The target was a tRNA-binding domain-containing protein from an unclassified Amoebophrya, possibly a single domain of it.

Target sequence: MPDFYDDRLTCPLPECGGTEFEPEDTEVPEGPALCLSCGETLVPEEFPWVKKYQNFVVAAVEAAEPVKKLNKLKVRITEGEEGEDNGGFLNIVTNDLKVKAGELVVIARIGAVVPAGKSLDDGGIEVKKASVGGFPSEGMVCDAPMLDWVGGGKGAAVKLDAEKFSIGSRPPDKKPR

Starting minibinder sequence: SEEEREELEEALVNAAASHVMLPYIHAEGGKGMSEAQARRRFERFADRYAPPGLDKERVVDRMVEWYREIFLDQ

Structure prediction before any mutation:
Amino acid sequence: MPDFYDDRLTCPLPECGGTEFEPEDTEVPEGPALCLSCGETLVPEEFPWVKKYQNFVVAAVEAAEPVKKLNKLKVRITEGEEGEDNGGFLNIVTNDLKVKAGELVVIARIGAVVPAGKSLDDGGIEVKKASVGGFPSEGMVCDAPMLDWVGGGKGAAVKLDAEKFSIGSRPPDKKPR
Amino acid sequence: SEEEREELEEALVNAAASHVMLPYIHAEGGKGMSEAQARRRFERFADRYAPPGLDKERVVDRMVEWYREIFLDQ
């Protein structure tokens, strides 16, 4: 499981730029941490990519039903018990027919901002609920460009290692090794 | 080869679905583009991303056909 405060992070505070952090509690993956360069205590919300990935979520594909040129997915976004409101599931329609049940993917949920063509720097679009080919869709399956990752294929859903990533988490800021 | 060409074309059509069609549909709450609007966006996508040697007009025609079948001929 990758730590939130890994060695690729840079302190977001002005004129600091430190890269070493000491979590207050190593058993709390996204708890407060001390920046060892400037001495300030940080929380995840102070990092720009946490805002960038608002409404993005790591999800497990529960079911995938190809229908013509579309793939109807049921994805789980929480570890909740069956019978909860929404049940912790979303209905997603994607054009990626290679997404299969049992895989861990990234979903841009309603409210997420995704690139509208070139890059996020060229502006984005806010995802709304839609009917796609006559089927309800509550978000989009992400590929590497949608996540602003270096490397990775356009039009191919990113797949995450379930031993390293958890349902309901935000996606990593960089393509995993 | 013809197999490599077909694979590249199919990949490009799928990429256009991911980066032109679905984002637009989700941005507009399910409201689609006219066929003419779709073609213009697919032409811009193909101009930017199609590898040299592909017949861009043919690929754009395939993208428009995909869009028509999914969203216009309902």
């Amino acid at each position: 499981m990758p730590d939130f405060y890994d060695d690729r992070l840079t302190c977001p505070l002005p004129e600091c730029g430190g890269t070493e952090f000491e979590p207050e509690d190593t058993e709390v993956p996204e708890g407060p941490a001390l920046c060892l360069s400037c001495g300030e205590t940080l929380v995840p919300e102070e990092f720009p990519w946490v805002k960038k990935y608002q409404n993005f979520v790591v999800a497990a594909v529960e079911a995938a039903e190809p229908v013509k040129k579309l793939n109807k997915l049921k994805v789980r976004i929480t570890e909740g018990e069956e019978g909860e409101d929404n049940g912790g599931f979303l209905n997603i329609v994607t054009n990626d027919l290679k997404v299969k049940a049992g895989e861990l993917v990234v979903i841009a949920r309603i409210g997420a901002v995704v690139p509208a063509g070139k890059s996020l720097d060229d502006g984005g679009i806010e995802v709304k609920k839609a009917s796609v080919g006559g089927f309800p869709s509550e978000g989009m399956v992400c590929d590497a460009p949608m996540l602003d990752w270096v490397g990775g294929g356009k039009g191919a859903a990113v797949k995450l290692d379930a031993e390293k990533f958890s349902i309901g988490s935000r996606p990593p800021d960089k393509k995993p090794r | 080869s013809e197999e490599e060409r077909e694979e590249l074309e199919e990949a490009l059509v799928n990429a256009a679905a991911s980066h032109v069609m679905l984002p637009y549909i989700h941005a507009e709450g399910g409201k689609g583009m006219s066929e003419a609007q779709a073609r213009r966006r697919f032409e811009r996508f193909a101009d930017r991303y199609a590898p040299p040697g592909l017949d861009k007009e043919r690929v754009v025609d395939r993208m428009v056909e995909w869009y028509r079948e999914i969203f216009l001929d309902q």

All structures and effects on binding described here came from a prediction model, not from laboratory experiments.

The first step was S18->Q/H26->N, both in the binder's first helix. S18 had hydrogen-bonded to target N95, while H26 had nestled among target V127, A130, S137, G139 and M140, with hydrogen bonds to S137 and the K128 backbone. The calculation strongly disfavored the pair. Q18 reached the target's V141 backbone, M146 and G155 instead of N95, and N26 kept only a backbone bond to K128 and contact with M140. Asparagine probably filled the histidine's pocket poorly, though neither substitution was tried alone.

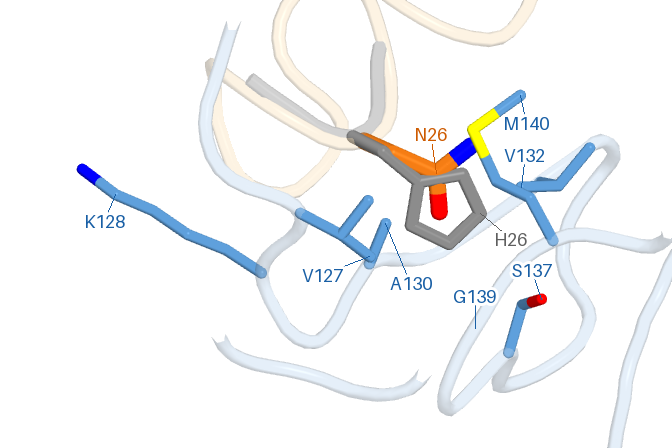
H26->N beside target V127, K128, A130, S137, G139 and M140, with the old side chain gray, the new one orange and target residues blue. In every panel, a dashed line is a polar contact in that particular model; the text goes by what most predictions agree on, which may be fewer bonds.

F71->M changed a residue in the binder's C-terminal loop that had rested on target V132 and G133. It was predicted to be harmless but no improvement, and the starting design remained the parent. Methionine only grazed target S131, V132 and G133, which suggested that the ring's contact there contributed little.

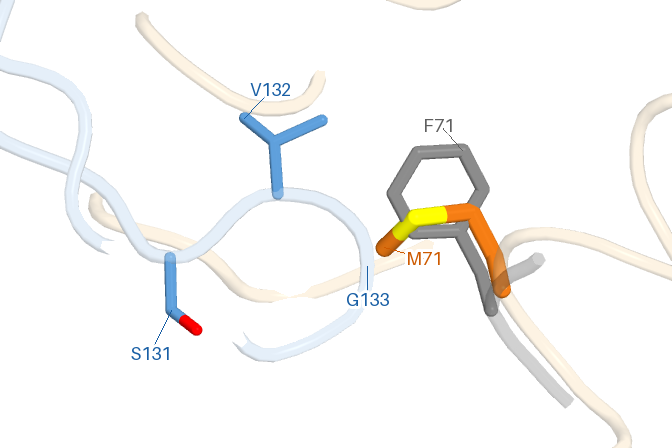
F71->M near target S131, V132 and G133.

H19->Q replaced a first-helix histidine that had hydrogen-bonded to target D143 and lain against P145, M146 and K154. The calculation was indifferent to it, and the parent was kept. Q19 gave up those contacts and made a backbone-to-backbone hydrogen bond with target G117. Either the new bond compensated, or the histidine mattered less than its surroundings implied.

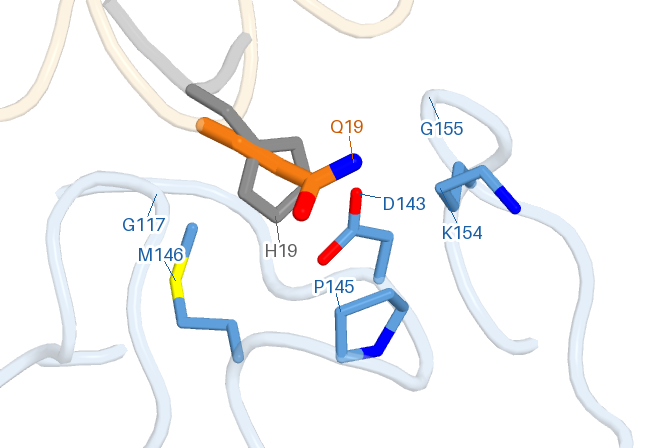
H19->Q with target G117, D143, P145, M146 and K154.

In the binder's third helix, W66->F altered a tryptophan that had leaned on target K69, L70 and N95. This was predicted to be helpful, and it became the parent. F66 touched only K69. Elsewhere, binder H19 gained a backbone bond to target G117, and binder A27 lost one to K128. The smaller ring may have let the binder settle more comfortably, although the contacts alone did not explain the gain.

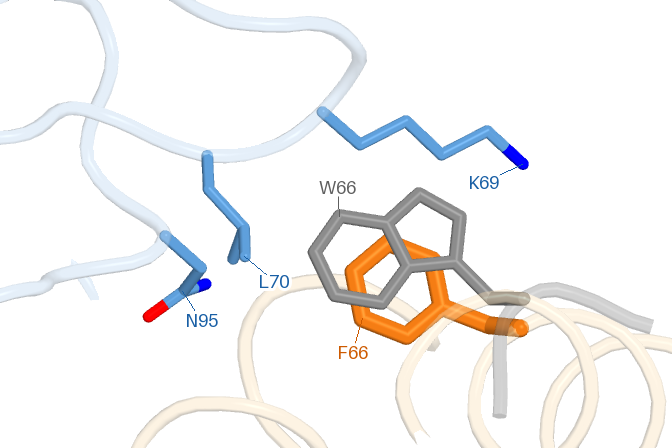
W66->F next to target K69, L70 and N95.

Q37->E added a negative charge in the second helix, where the glutamine had made no lasting contact with the target. It was predicted to be neutral and was not carried forward. The glutamate found no partner either, probably lying too far from the target to matter.

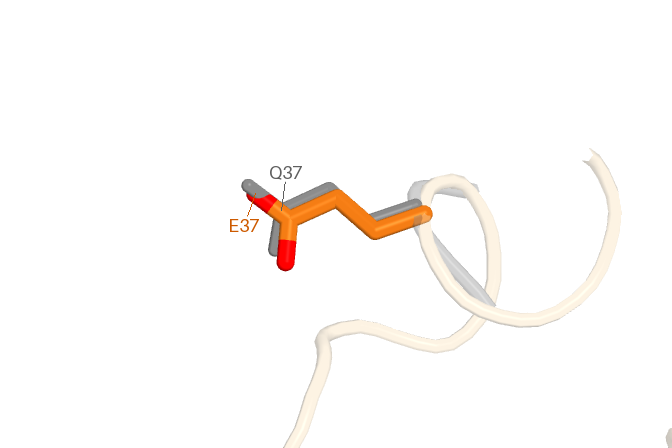
Q37->E, with no target residue close enough to be drawn.

The next step was I25->F/A27->E. Binder I25, in the first helix, had only brushed target A130, S131 and V132, and A27, in the following loop, had touched the target's I125. The calculation neither favored nor disfavored the pair, so the parent stood. F25 settled against V132, and E27 kept the contact with target I125. Both positions seemed to have room for larger side chains without profiting from them.

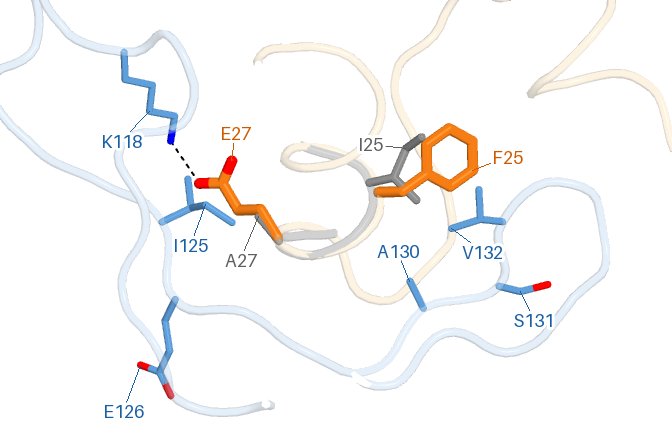
I25->F/A27->E with target I125, A130, S131 and V132.

I25->H placed a polar ring at that same light contact with target A130, S131 and V132. Predicted binding was about unchanged, and the substitution was not kept. H25 lay against V132 and hydrogen-bonded to the S131 backbone. A bond at the rim of an interface may gain little, since it replaces bonds to water.

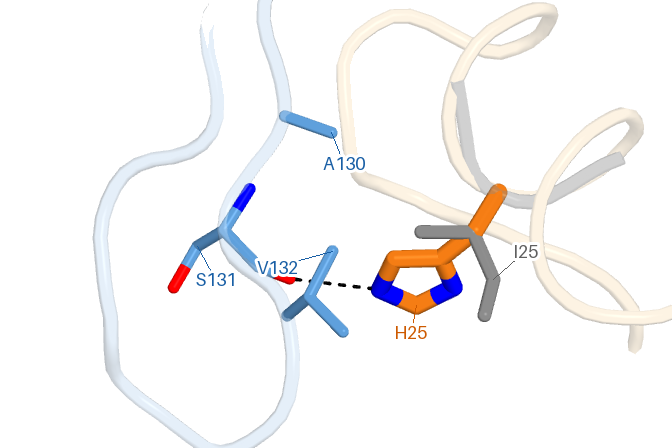
I25->H beside target A130, S131 and V132.

R44->S/R48->M removed two arginines from the binder's second helix. R44 had had no stable target contact, and R48 had just reached target K118. The calculation favored this step, which became the new parent. S44 stayed clear of the target, while M48 packed against K118. Binder I70 also gained a backbone bond to target G133, though binder L22 and F71 lost contact with T94 and V132, respectively. Less positive charge near the lysine, and a nonpolar partner for its carbon chain, were plausible reasons, but the substitutions were not tested separately.

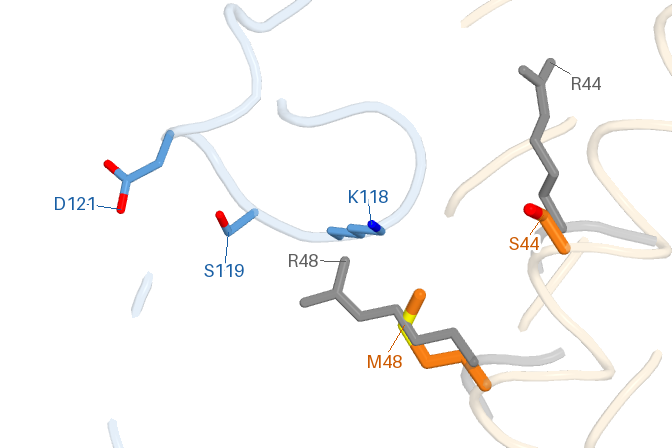
R44->S/R48->M near target K118, S119 and D121.

L22->E/Y49->R introduced charges in the first and second helices. Binder L22 had sat against target V132, and Y49 against target K154. The pair was predicted to be very harmful and was dropped. E22 left V132 for T94 and hydrogen bonds with N95, while R49 left K154 and came up against the like charge of K118. Repulsion, the loss of nonpolar packing, or both may have outweighed the new bonds.

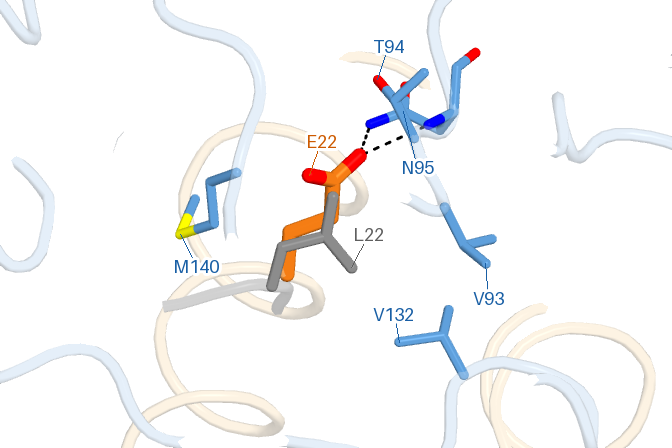
L22->E among target V93, T94, N95, V132 and M140.

H19->W enlarged a binder residue that, in this parent, had hydrogen-bonded to target D143 and the G117 backbone and touched P145 and K154. The calculation disfavored it, leaving the parent in place. W19 kept both bonds but lost P145, and the binder's distant I70 and Q74 lost their bonds to the backbone of target G133 and G134. Since glutamine had been tolerated, the likely problem was bulk nudging the binder out of position.

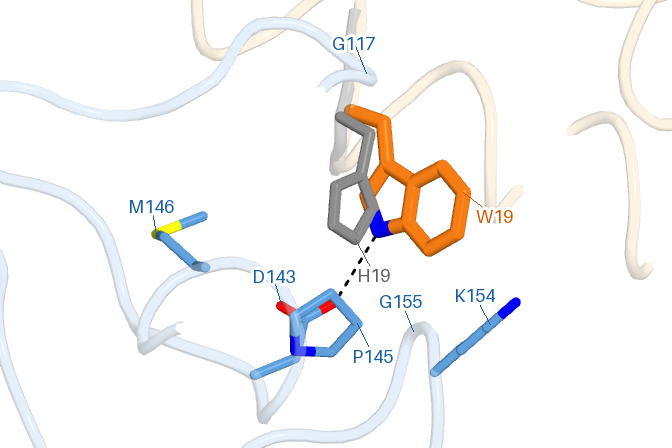
H19->W with target G117, D143, P145 and K154.

A17->R/F71->L paired a first-helix substitution with one in the C-terminal loop. Binder A17 had touched target N95, and F71 by now only skimmed target S131. This step was predicted to be harmful and was set aside. R17 still met N95 but brought its positive charge close to target K69. L71 made no consistent contact, and the binder's bonds to target G133 and G134 disappeared. The earlier tolerance of methionine at 71 made repulsion from R17 the likelier cause, without proving it.

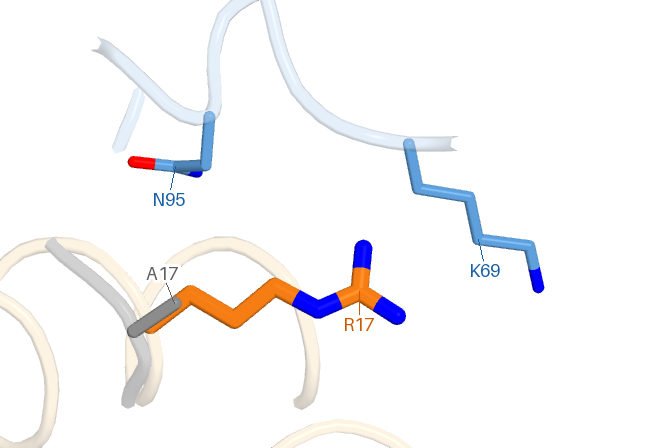
A17->R near target K69 and N95.

P23->F/Y24->F changed neighbors in the first helix. Binder P23 had fitted against target A116 and M140, and Y24 against target A116 and I125. The pair was heavily disfavored by the calculation and was discarded. F23 reached target V114, I125 and M140, but F24 lost its hold and the whole binder shifted, pulling its N14 and A17 off target N95 and its A15 off K154. The ring at 23 may have been too large for the proline's space, though losing the tyrosine hydroxyl could also have counted.

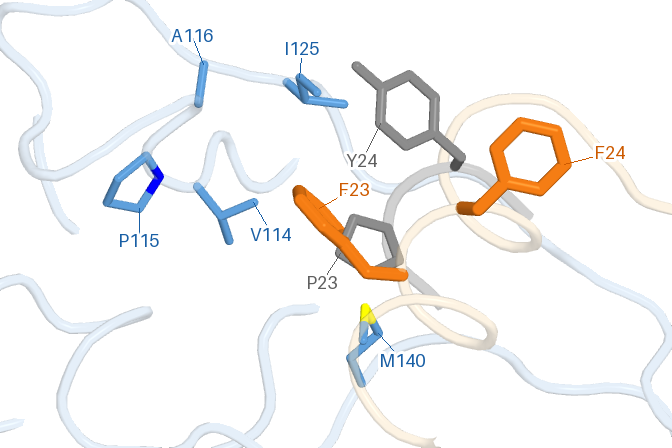
P23->F/Y24->F with target V114, P115, A116, I125 and M140.

S18->G/M48->A trimmed a side chain in each of the first two helices. Binder S18 had hydrogen-bonded to target N95, and M48 had lain along target K118. The calculation disfavored the step, and the parent was retained. G18 made only faint contact with target N95 and M140, and A48 no longer reached the target, although binder N14 picked up another bond to N95. Either loss could have been responsible, and glycine also tends to destabilize a helix.

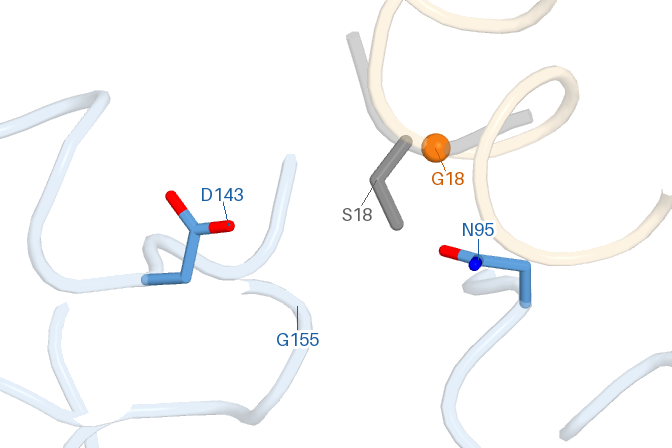
S18->G near target N95, D143 and G155.

P23->F/F45->Y combined a substitution at the proline resting on target A116 and M140 with one at a second-helix phenylalanine that had hardly reached target K154. It was predicted to be severely harmful and was not adopted. F23 met target V114, M140 and M146, and Y45 met target I125, as the binder moved and lost its N14, A15 and A17 contacts. The same displacement with a different partner substitution pointed toward F23.

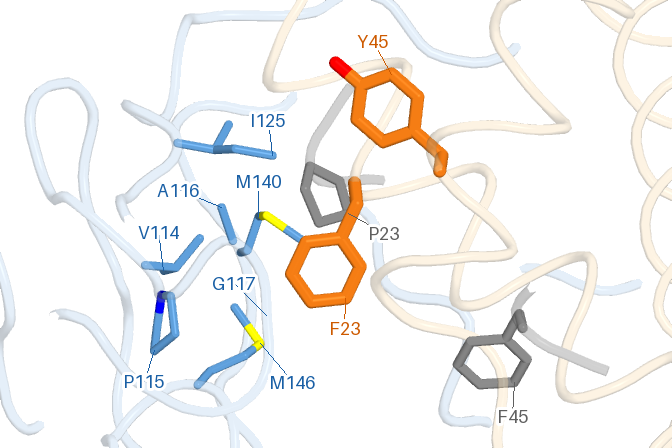
P23->F/F45->Y with target V114, A116, I125, M140 and M146.

P23->K/Y49->W put a long, charged side chain in place of the proline against target A116 and M140, and a larger ring in place of the tyrosine against target K154. The calculation disfavored this by a wide margin, so the parent stayed. K23 hydrogen-bonded to the target's P115 backbone and touched M140, while W49 only brushed target P115, G117 and M146. The binder again slid out of position. Lysine and phenylalanine may both have been too large at 23, although W49 could have contributed.

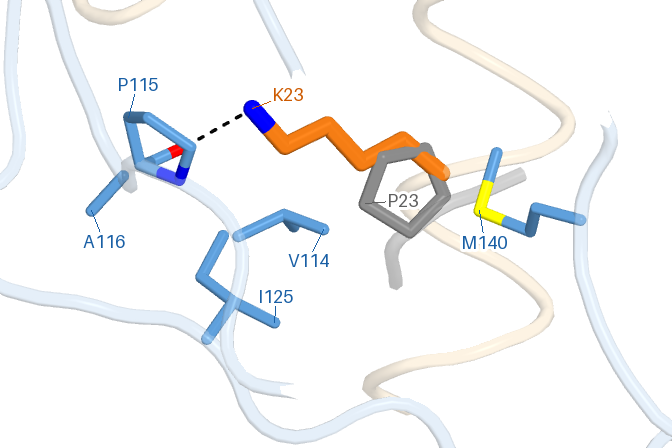
P23->K beside target V114, P115, A116 and M140.

I25->L/F45->Q altered two marginal contacts, those of binder I25 with target A130, S131 and V132 and of binder F45 with target K154. The step was predicted to be harmful and was left behind. L25 remained marginal, Q45 grazed target G117 and K118, and binder I70 and Q74 lost their contacts with target G133. Position 25 had accepted other residues, so F45 may have been supporting the binder's own fold, but the contacts did not settle this.

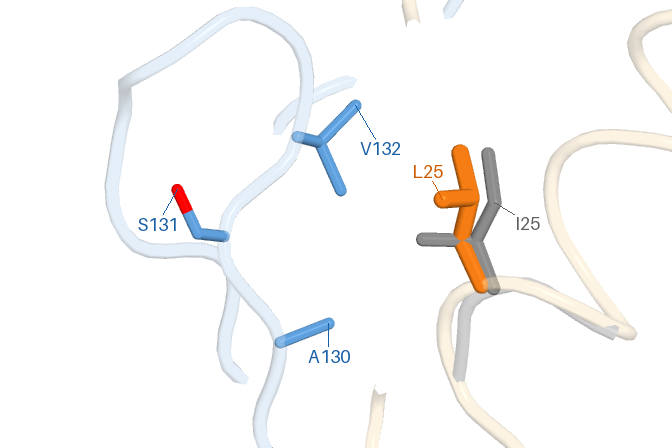
I25->L near target A130, S131 and V132.

N14->L replaced a first-helix asparagine that had hydrogen-bonded through its backbone to target N95. The calculation disfavored it, and the parent was unchanged. L14 made the same bond, so the contacts offered no explanation. A nonpolar side chain may simply have suited this polar spot less well.

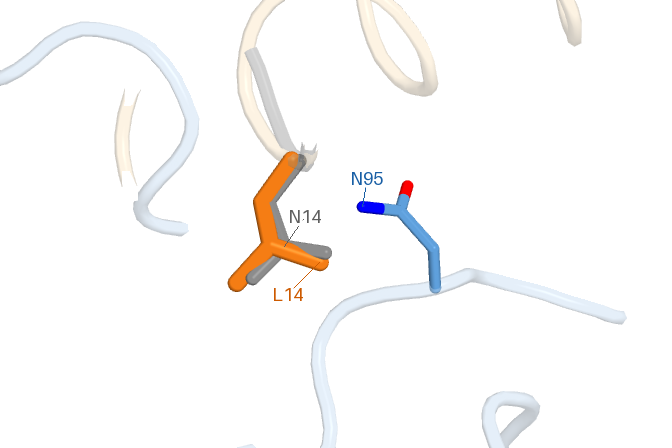
N14->L next to target N95.

The best design carried R44->S/R48->M/W66->F. It was favored over the starting design by a large margin, and its interface was predicted with confidence.

Final sequence: SEEEREELEEALVNAAASHVMLPYIHAEGGKGMSEAQARRRFESFADMYAPPGLDKERVVDRMVEFYREIFLDQ

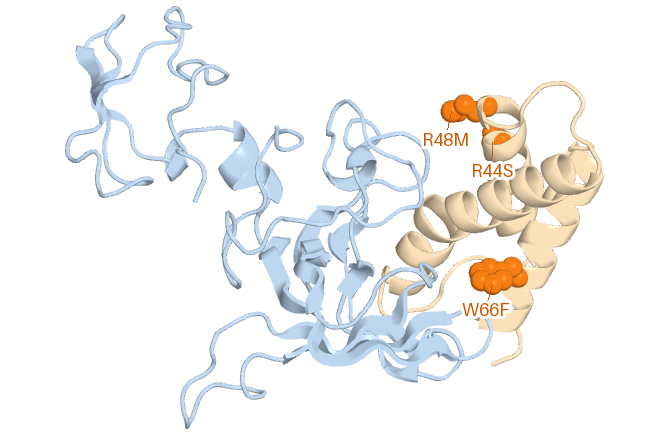
The whole final complex, with the target pale blue, the binder pale orange and the side chains that differ from the start as orange spheres.

Overall, the predictions favored leaving the binder's first helix to carry the interface. That meant histidine at 26 in the pocket by target K128, S137 and M140, a compact proline at 23 against A116 and M140, leucine at 22 against V132, and tyrosine at 24 against A116 and I125. Beside target N95, they favored asparagine at 14, alanine at 17 and serine at 18. Apart from position 14, these preferences were inferred from paired substitutions. Position 19, by target D143, accepted histidine or glutamine, while 25, 27, 37 and 71 tolerated some change without predicted gain.

Around this core, the predictions favored uncharged side chains facing the target's lysines: phenylalanine rather than tryptophan at 66 against K69, methionine at 48 against K118 (together with serine at 44), and the original F45 and Y49 near K154. They disfavored designs with arginine near target K69 or K118, tryptophan at 19, or a large side chain at 23. New hydrogen bonds did not rescue designs that had given up their original packing or shifted on the target.